Designing a minibinder against a Wolbachia IS200/IS605 family transposase

Target sequence: MTEYDKGKHTVFYHRYHIVWITKYRYRVLTKAMKERIRTIIAEVSEEMGIKIENGVISSDHLHLFVVIPPHIAVSDFVQRAKGRSSRKVQQEFSELNKMYWGKRFWGRGYFSATSGDITDEVINEYINKHTDAHQPHSISSIRLE

Starting binder: EVKKVKKWAKDFLEDIEDFYEDVKYEYSITKDKKEKKEMKDIMKKLKDLKKLIEELASLNNEKEILKHLKENFTEEEQEILKKNYNIHILQ

The predicted pose of the binder on its target:
Amino acid sequence: MTEYDKGKHTVFYHRYHIVWITKYRYRVLTKAMKERIRTIIAEVSEEMGIKIENGVISSDHLHLFVVIPPHIAVSDFVQRAKGRSSRKVQQEFSELNKMYWGKRFWGRGYFSATSGDITDEVINEYINKHTDAHQPHSISSIRLE
Amino acid sequence: EVKKVKKWAKDFLEDIEDFYEDVKYEYSITKDKKEKKEMKDIMKKLKDLKKLIEELASLNNEKEILKHLKENFTEEEQEILKKNYNIHILQ
């Protein structure tokens, strides 16, 4: 784990593709549910100092490309994002709460992969609309499909 | 049929515990009093549900299982069990 202030070329942020799915991979997420999940994930990322470069939320999964400070574990981010979104969205949407009564609507676990330098560059070119402004970790970085 | 219910109950207990642990973790890092109260209520509901399902999993005949389900779950909850989880013993 490198310290943030070791200099420009020796300090690195960790970049991850992260994917997780609905339990049983049911196609259950409506537009309203996706909008709420997007808001919650943005809140968690801001609280943890994590930047969401890009993302998509679909009816049965989500995919995030994130930049994580060196002192924060991917698993901690995922745990907070999945836990909070499951708790809140299940309480707010009764049809989802009934379908997953007594359980989380997210499946166990997640997929993550780090990117190499070339992979990062390709990903940024392909999906990135990053601006240099005051970078709200932001709801605008996550697409809803 | 009893074996199917016990298998289902075992799997359900794992899911309940996963949910409980996620809320418990969130509770430990949350400062807002209103949010903590909501989480505590959810944890209590999950703990109560877990106990009922543990009791169900310990039963060894259909009559006891049916009685337990009828006595400890609301009509709406029984419908969820029957419809969404295929607990056919509920009629």

All structures and binding outcomes here are computed predictions, not measurements.

1. Q: In what direction, if any, would L49F+F73L move predicted binding from that of the starting binder, our first template? A: Sharply downward. Binder Leu49 in helix 2 and Phe73 in a loop both rest against target Trp101, and the variant cannot be placed reliably. Exchanging the aliphatic and aromatic side chains may spoil the fit around that ring, though neither replacement is tested alone.

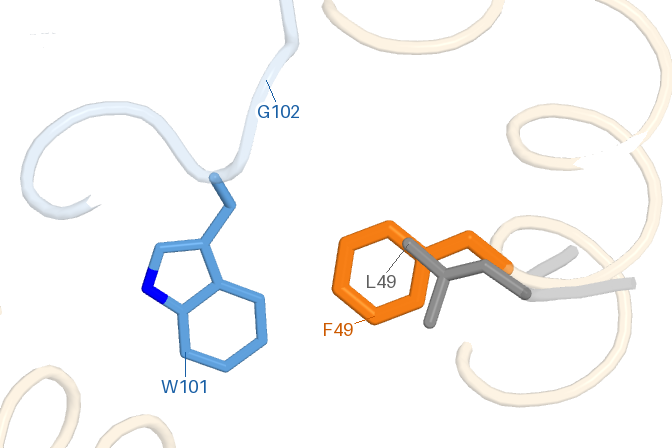
L49F beside target Trp101 and Gly102, with the old side chain gray, the new one orange and target residues blue. The close-ups each come from a single predicted structure, whose polar contacts are dashed; the discussion ignores those that don't recur across predictions.

2. Q: With L81W, would the binder be expected to hold the target more firmly? A: No, far less firmly. Binder Leu81 in helix 4 touches target Trp101, whereas tryptophan finds no consistent partner. The binder's Phe12 also loses Trp101, and its Asp15 loses salt bridges to target Lys103 and Arg108. The larger ring probably does not fit here.

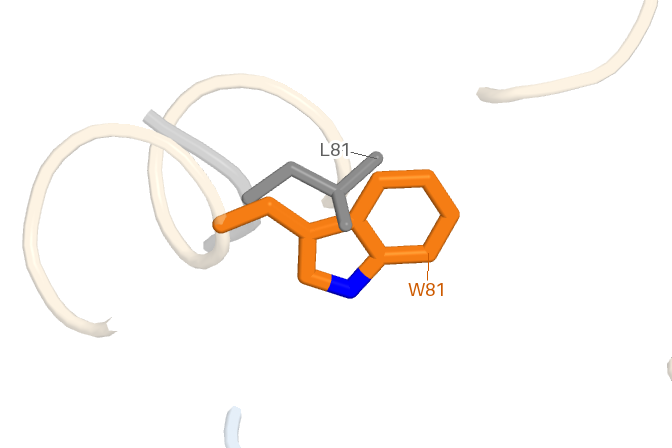
L81W, with no target residue near enough to draw.

3. Q: Would M39I+E77D make a stronger or a weaker candidate? A: Much weaker, by prediction. Binder Met39 in helix 2 lies against target Arg87, and Glu77 in helix 4 against target Trp101. No dependable arrangement emerges with these shorter side chains, so their separate effects cannot be read here.

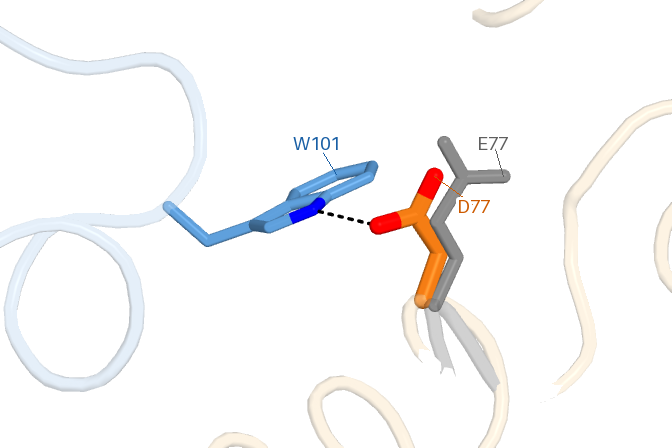
E77D beside target Trp101.

4. Q: Is predicted binding worse or better with D22S+I29R? A: Better, and this variant becomes the template. In helix 1, binder Ser22 trades aspartate's salt bridge with target Arg104 for a hydrogen bond while staying against that side chain. Binder Tyr25 gains a hydrogen bond to target Asp76. Arg29 replaces isoleucine's contact with target Arg80 by a nearby like charge, normally a liability. The contacts do not clearly explain the gain, and neither replacement can take sole credit.

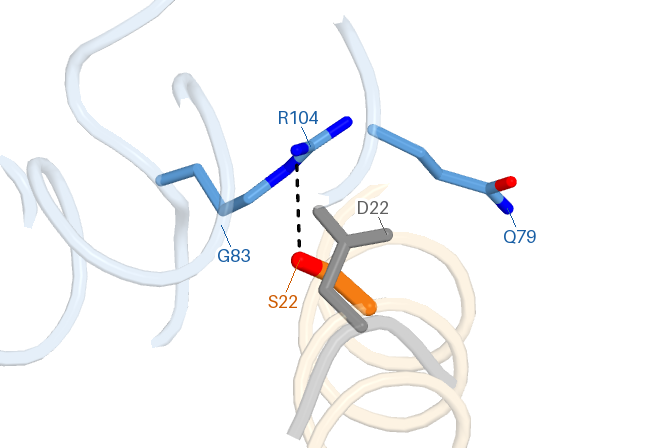
D22S with target Gln79, Gly83 and Arg104.

5. Q: I need a binder at least as good as the template. Does F73W clear that bar? A: No, it is predicted to fall far short. The binder's loop residue leaves target Trp101 for Lys98 and Met99, the binder shifts, and its Ser22 loses target Arg104. Tryptophan keeps the aromatic character but may be too bulky for phenylalanine's place.

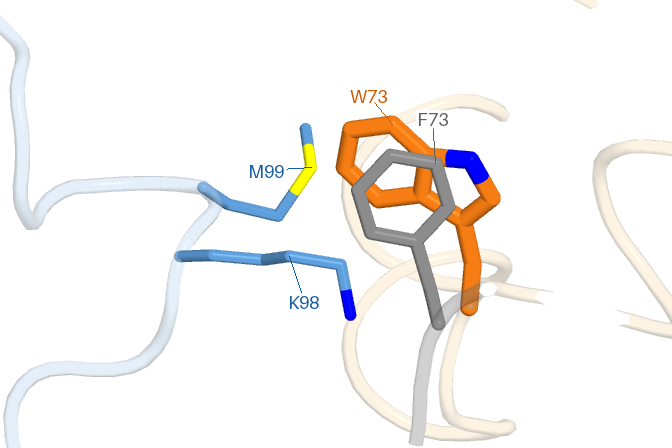
F73W with target Lys98 and Met99.

6. Q: Which way, if any, would D18S move computed binding? A: Steeply downward. Binder Asp18 in helix 1 forms a salt bridge with target Arg104 and touches Arg108. Serine only grazes Arg104, the binder moves, and its Asp15 loses the bridge to Arg108. A negative charge seems important between these arginines.

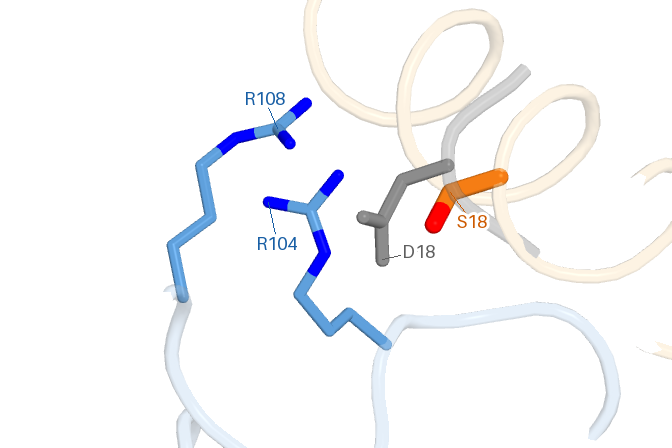
D18S with target Arg104 and Arg108.

7. Q: Would E26W give a firmer modelled hold on the target? A: No, a much looser one. Binder Glu26 in helix 1 pairs with target Arg84 and Arg87, and with tryptophan the binder's position becomes uncertain. Lost charge, added bulk or both could be responsible.

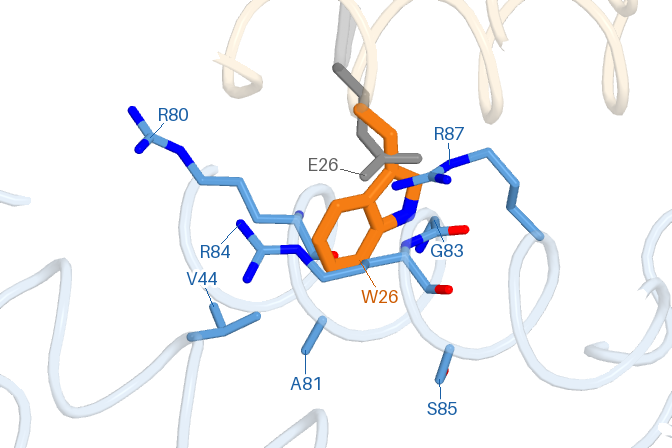
E26W overlaid on the template's complex, near target Arg80, Arg84 and Arg87.

8. Q: Is E35W+I42T a stronger or a weaker candidate? A: Far weaker, the prediction suggests. In helix 2, binder Glu35 bridges to target Arg87 and Lys88, while Ile42 lies against Arg87 and Gln91. The variant docks differently, with Trp35 against target Glu53, Asn54 and Phe65, and Thr42 against target His17 and Phe111. Removing both a charge and a nonpolar contact may undermine the original site.

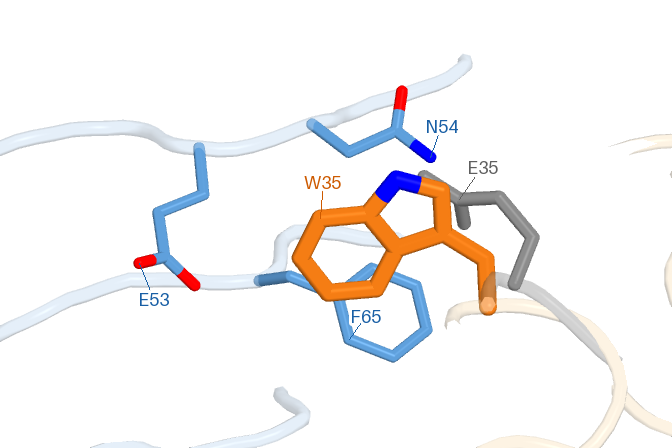
E35W with target Glu53, Asn54 and Phe65.

9. Q: Is binding expected to be worse or better with E35A? A: Much worse. Alanine cannot make the binder glutamate's salt bridges to target Arg87 and Lys88, and no convincing complex results. Since both small and large neutral residues have fared badly here, the missing charge is the likely common cause.

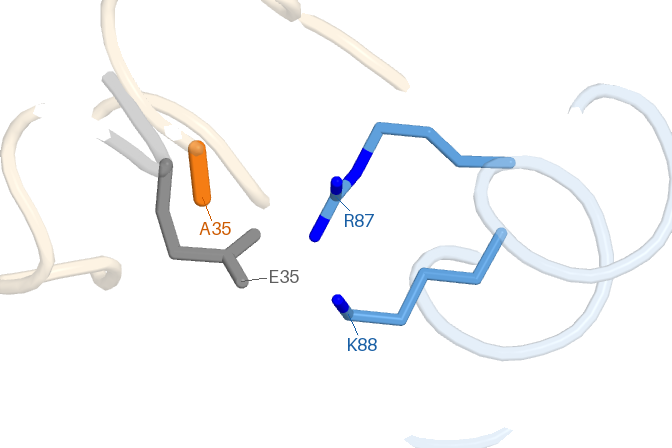
E35A overlaid on the template's complex, near target Arg87 and Lys88.

10. Q: Does D15Q+R29W at least match the template? A: No, its predicted binding falls well short. Binder Asp15 in helix 1 pairs with target Lys23, Lys103 and Arg108, which neutral glutamine cannot do through charge. Trp29 removes the like charge near target Arg80 but adds bulk. The variant has no reliable placement, and either replacement could be at fault.

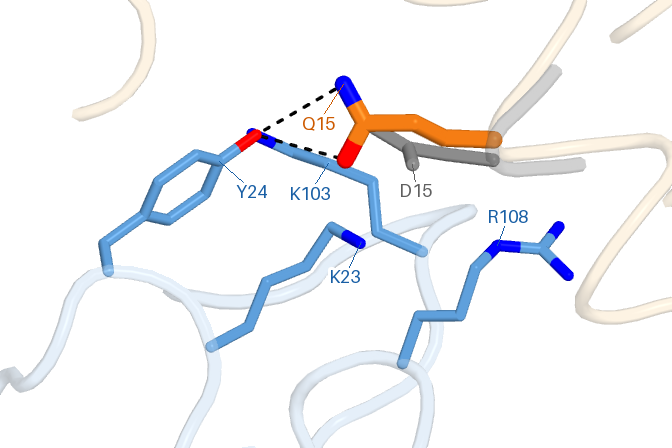
D15Q with target Lys23, Tyr24, Lys103 and Arg108.

11. Q: In what direction would I16D+E76N move predicted binding? A: Far downward. Binder Ile16 in helix 1 only brushes target Gly102, whereas aspartate gains a salt bridge to target Arg104. In helix 4, Asn76 gives up glutamate's bridge to target Lys98 and just skims Asn97. The binder shifts, and its Phe12 loses target Gly102 and Lys103. A new salt bridge evidently need not improve the whole interface.

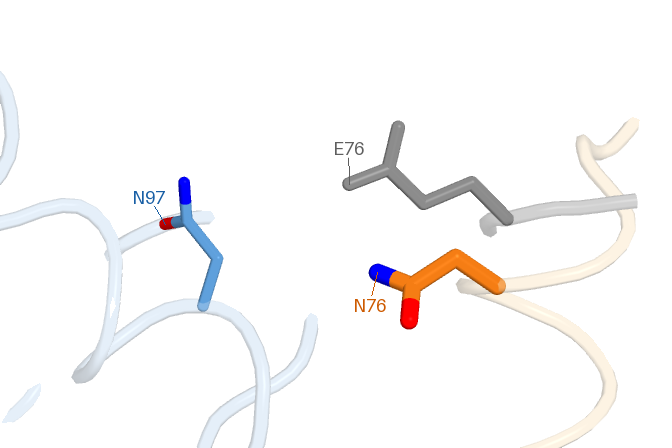
E76N beside target Asn97.

12. Q: With V23A+E77D, would the computed hold be firmer? A: No, far less firm. Binder Val23 in helix 1 makes only glancing contact with target Arg87, and Glu77 rests against target Trp101. Trimming both leaves the docking unresolved. E77D also appeared in variant 3, which makes it a suspect without isolating it.

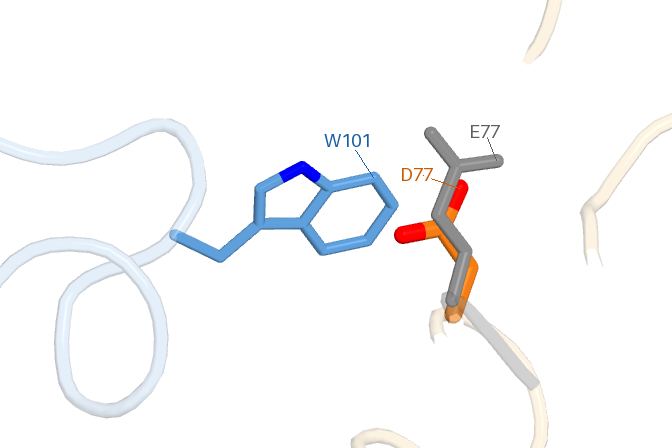
E77D overlaid on the template's complex, beside target Trp101.

13. Q: Would E14Y be a stronger or a weaker candidate? A: Stronger, by prediction, and it becomes the template. Binder position 14 in helix 1 exchanges a salt bridge with target Arg108 for tyrosine's close contact with it. The binder's Tyr25 and Glu26 also settle against target Arg80 and Arg87, respectively. Aromatic rings can stack on arginine, which may be worth more here than another acid, with binder Asp15 already pairing with Arg108.

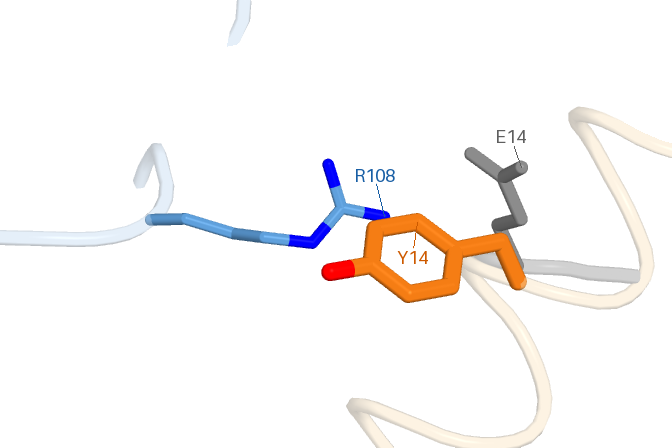
E14Y beside target Arg108.

14. Q: Is modelled binding worse or better with E38V? A: Considerably worse. Binder Glu38 in helix 2 forms a salt bridge with target Arg87 in the template, and the valine variant finds no trustworthy position. Valine lacks the charge and also favors helices less, and either could matter.

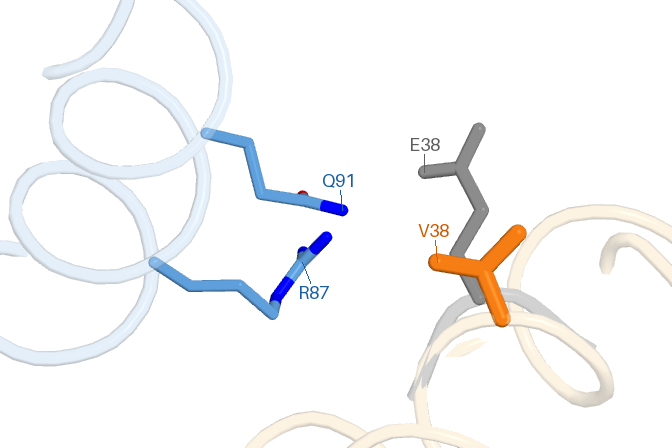
E38V overlaid on the template's complex, near target Arg87 and Gln91.

15. Q: Does E77D alone equal or surpass the template? A: No, it is predicted to fall far below. Binder Asp77 still touches target Trp101 and adds a hydrogen bond to it, while binder Glu26 regains a bridge to target Arg84. These contacts do not explain the loss. Still, this replacement is damaging by itself and may have contributed in variants 3 and 12.

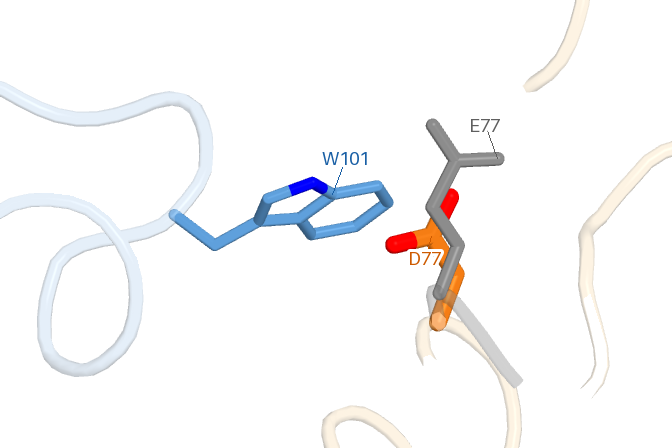
E77D with target Trp101.

16. Q: Which way would F12L+Y14E move expected binding? A: Strongly downward. Binder Phe12 in helix 1 spans target Trp101, Gly102 and Lys103, but leucine keeps only Lys103. Glu14 restores the salt bridge to target Arg108 and hydrogen-bonds to it through backbone, yet undoes the favorable replacement of variant 13. Losing either ring plausibly contributes.

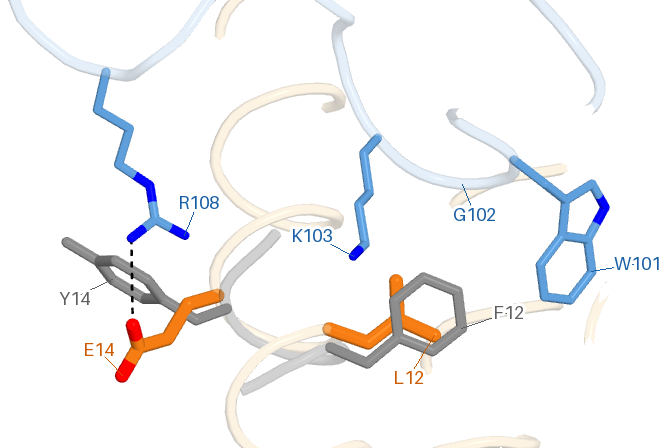
F12L+Y14E with target Trp101, Gly102, Lys103 and Arg108.

17. Q: Would D18E+Y85F be predicted to hold the target more firmly? A: No, less firmly. Binder Glu18 keeps the bridge to target Arg104 but loses contact with Arg108. In helix 4, binder Tyr85 hydrogen-bonds to the backbone of target Trp101 and touches Trp101 and Lys103, whereas phenylalanine makes no lasting contact. The hydroxyl may anchor the ring, though its effect is not separated from that of D18E.

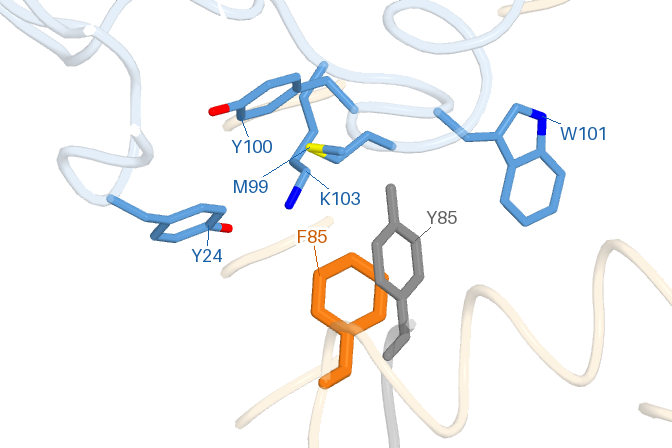
Y85F with target Tyr24, Met99, Tyr100, Trp101 and Lys103.

18. Q: Would E76R+E77W make a stronger or a weaker candidate? A: A much weaker one, as computed. In helix 4, binder Arg76 puts a positive charge where glutamate paired with target Lys98, and Trp77 adds bulk where glutamate met target Trp101. No well-defined complex emerges; repulsion and crowding are both plausible causes.

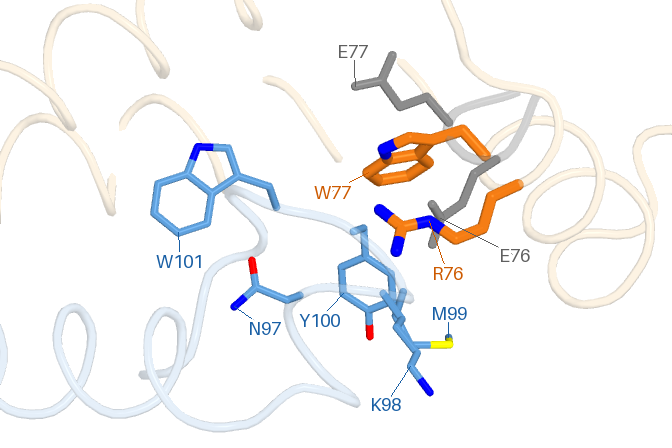
E76R+E77W with target Asn97, Lys98, Met99, Tyr100 and Trp101.

The best design is variant 13, carrying E14Y+D22S+I29R. It has a confidently modelled interface and is predicted to bind far better than the starting binder.

Final sequence: EVKKVKKWAKDFLYDIEDFYESVKYEYSRTKDKKEKKEMKDIMKKLKDLKKLIEELASLNNEKEILKHLKENFTEEEQEILKKNYNIHILQ

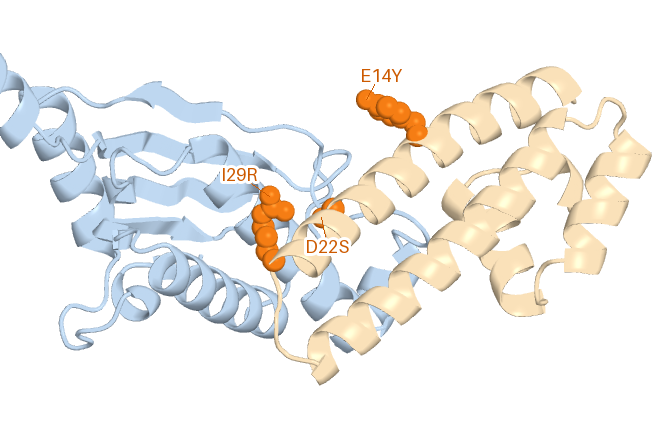
The final complex, with the target pale blue, the binder pale orange and the side chains that differ from the start as orange spheres.

The predictions favor a binder that meets this target's basic surface with well-placed acids. Binder Asp18 serves target Arg104, while Glu26, Glu35 and Glu38 gather around target Arg87; single neutral replacements at each are strongly disfavored. Binder Asp15, facing target Lys23 and Arg108, and Glu76, facing Lys98, also look worth keeping, though they were changed only in pairs. Acid is not needed everywhere: tyrosine is preferred at binder position 14, and serine at 22 is favored in combination with arginine at 29.

The predictions also favor a closely fitted, largely nonpolar cradle for target Trp101, built from binder Phe12, Leu49, Phe73, Ile80 and Leu81, along with Glu77 and the hydrogen-bonding Tyr85. They argue against tryptophan at binder positions 26, 73 or 81, against shortening Glu77 to aspartate, and against judging a replacement solely by the new bond it makes.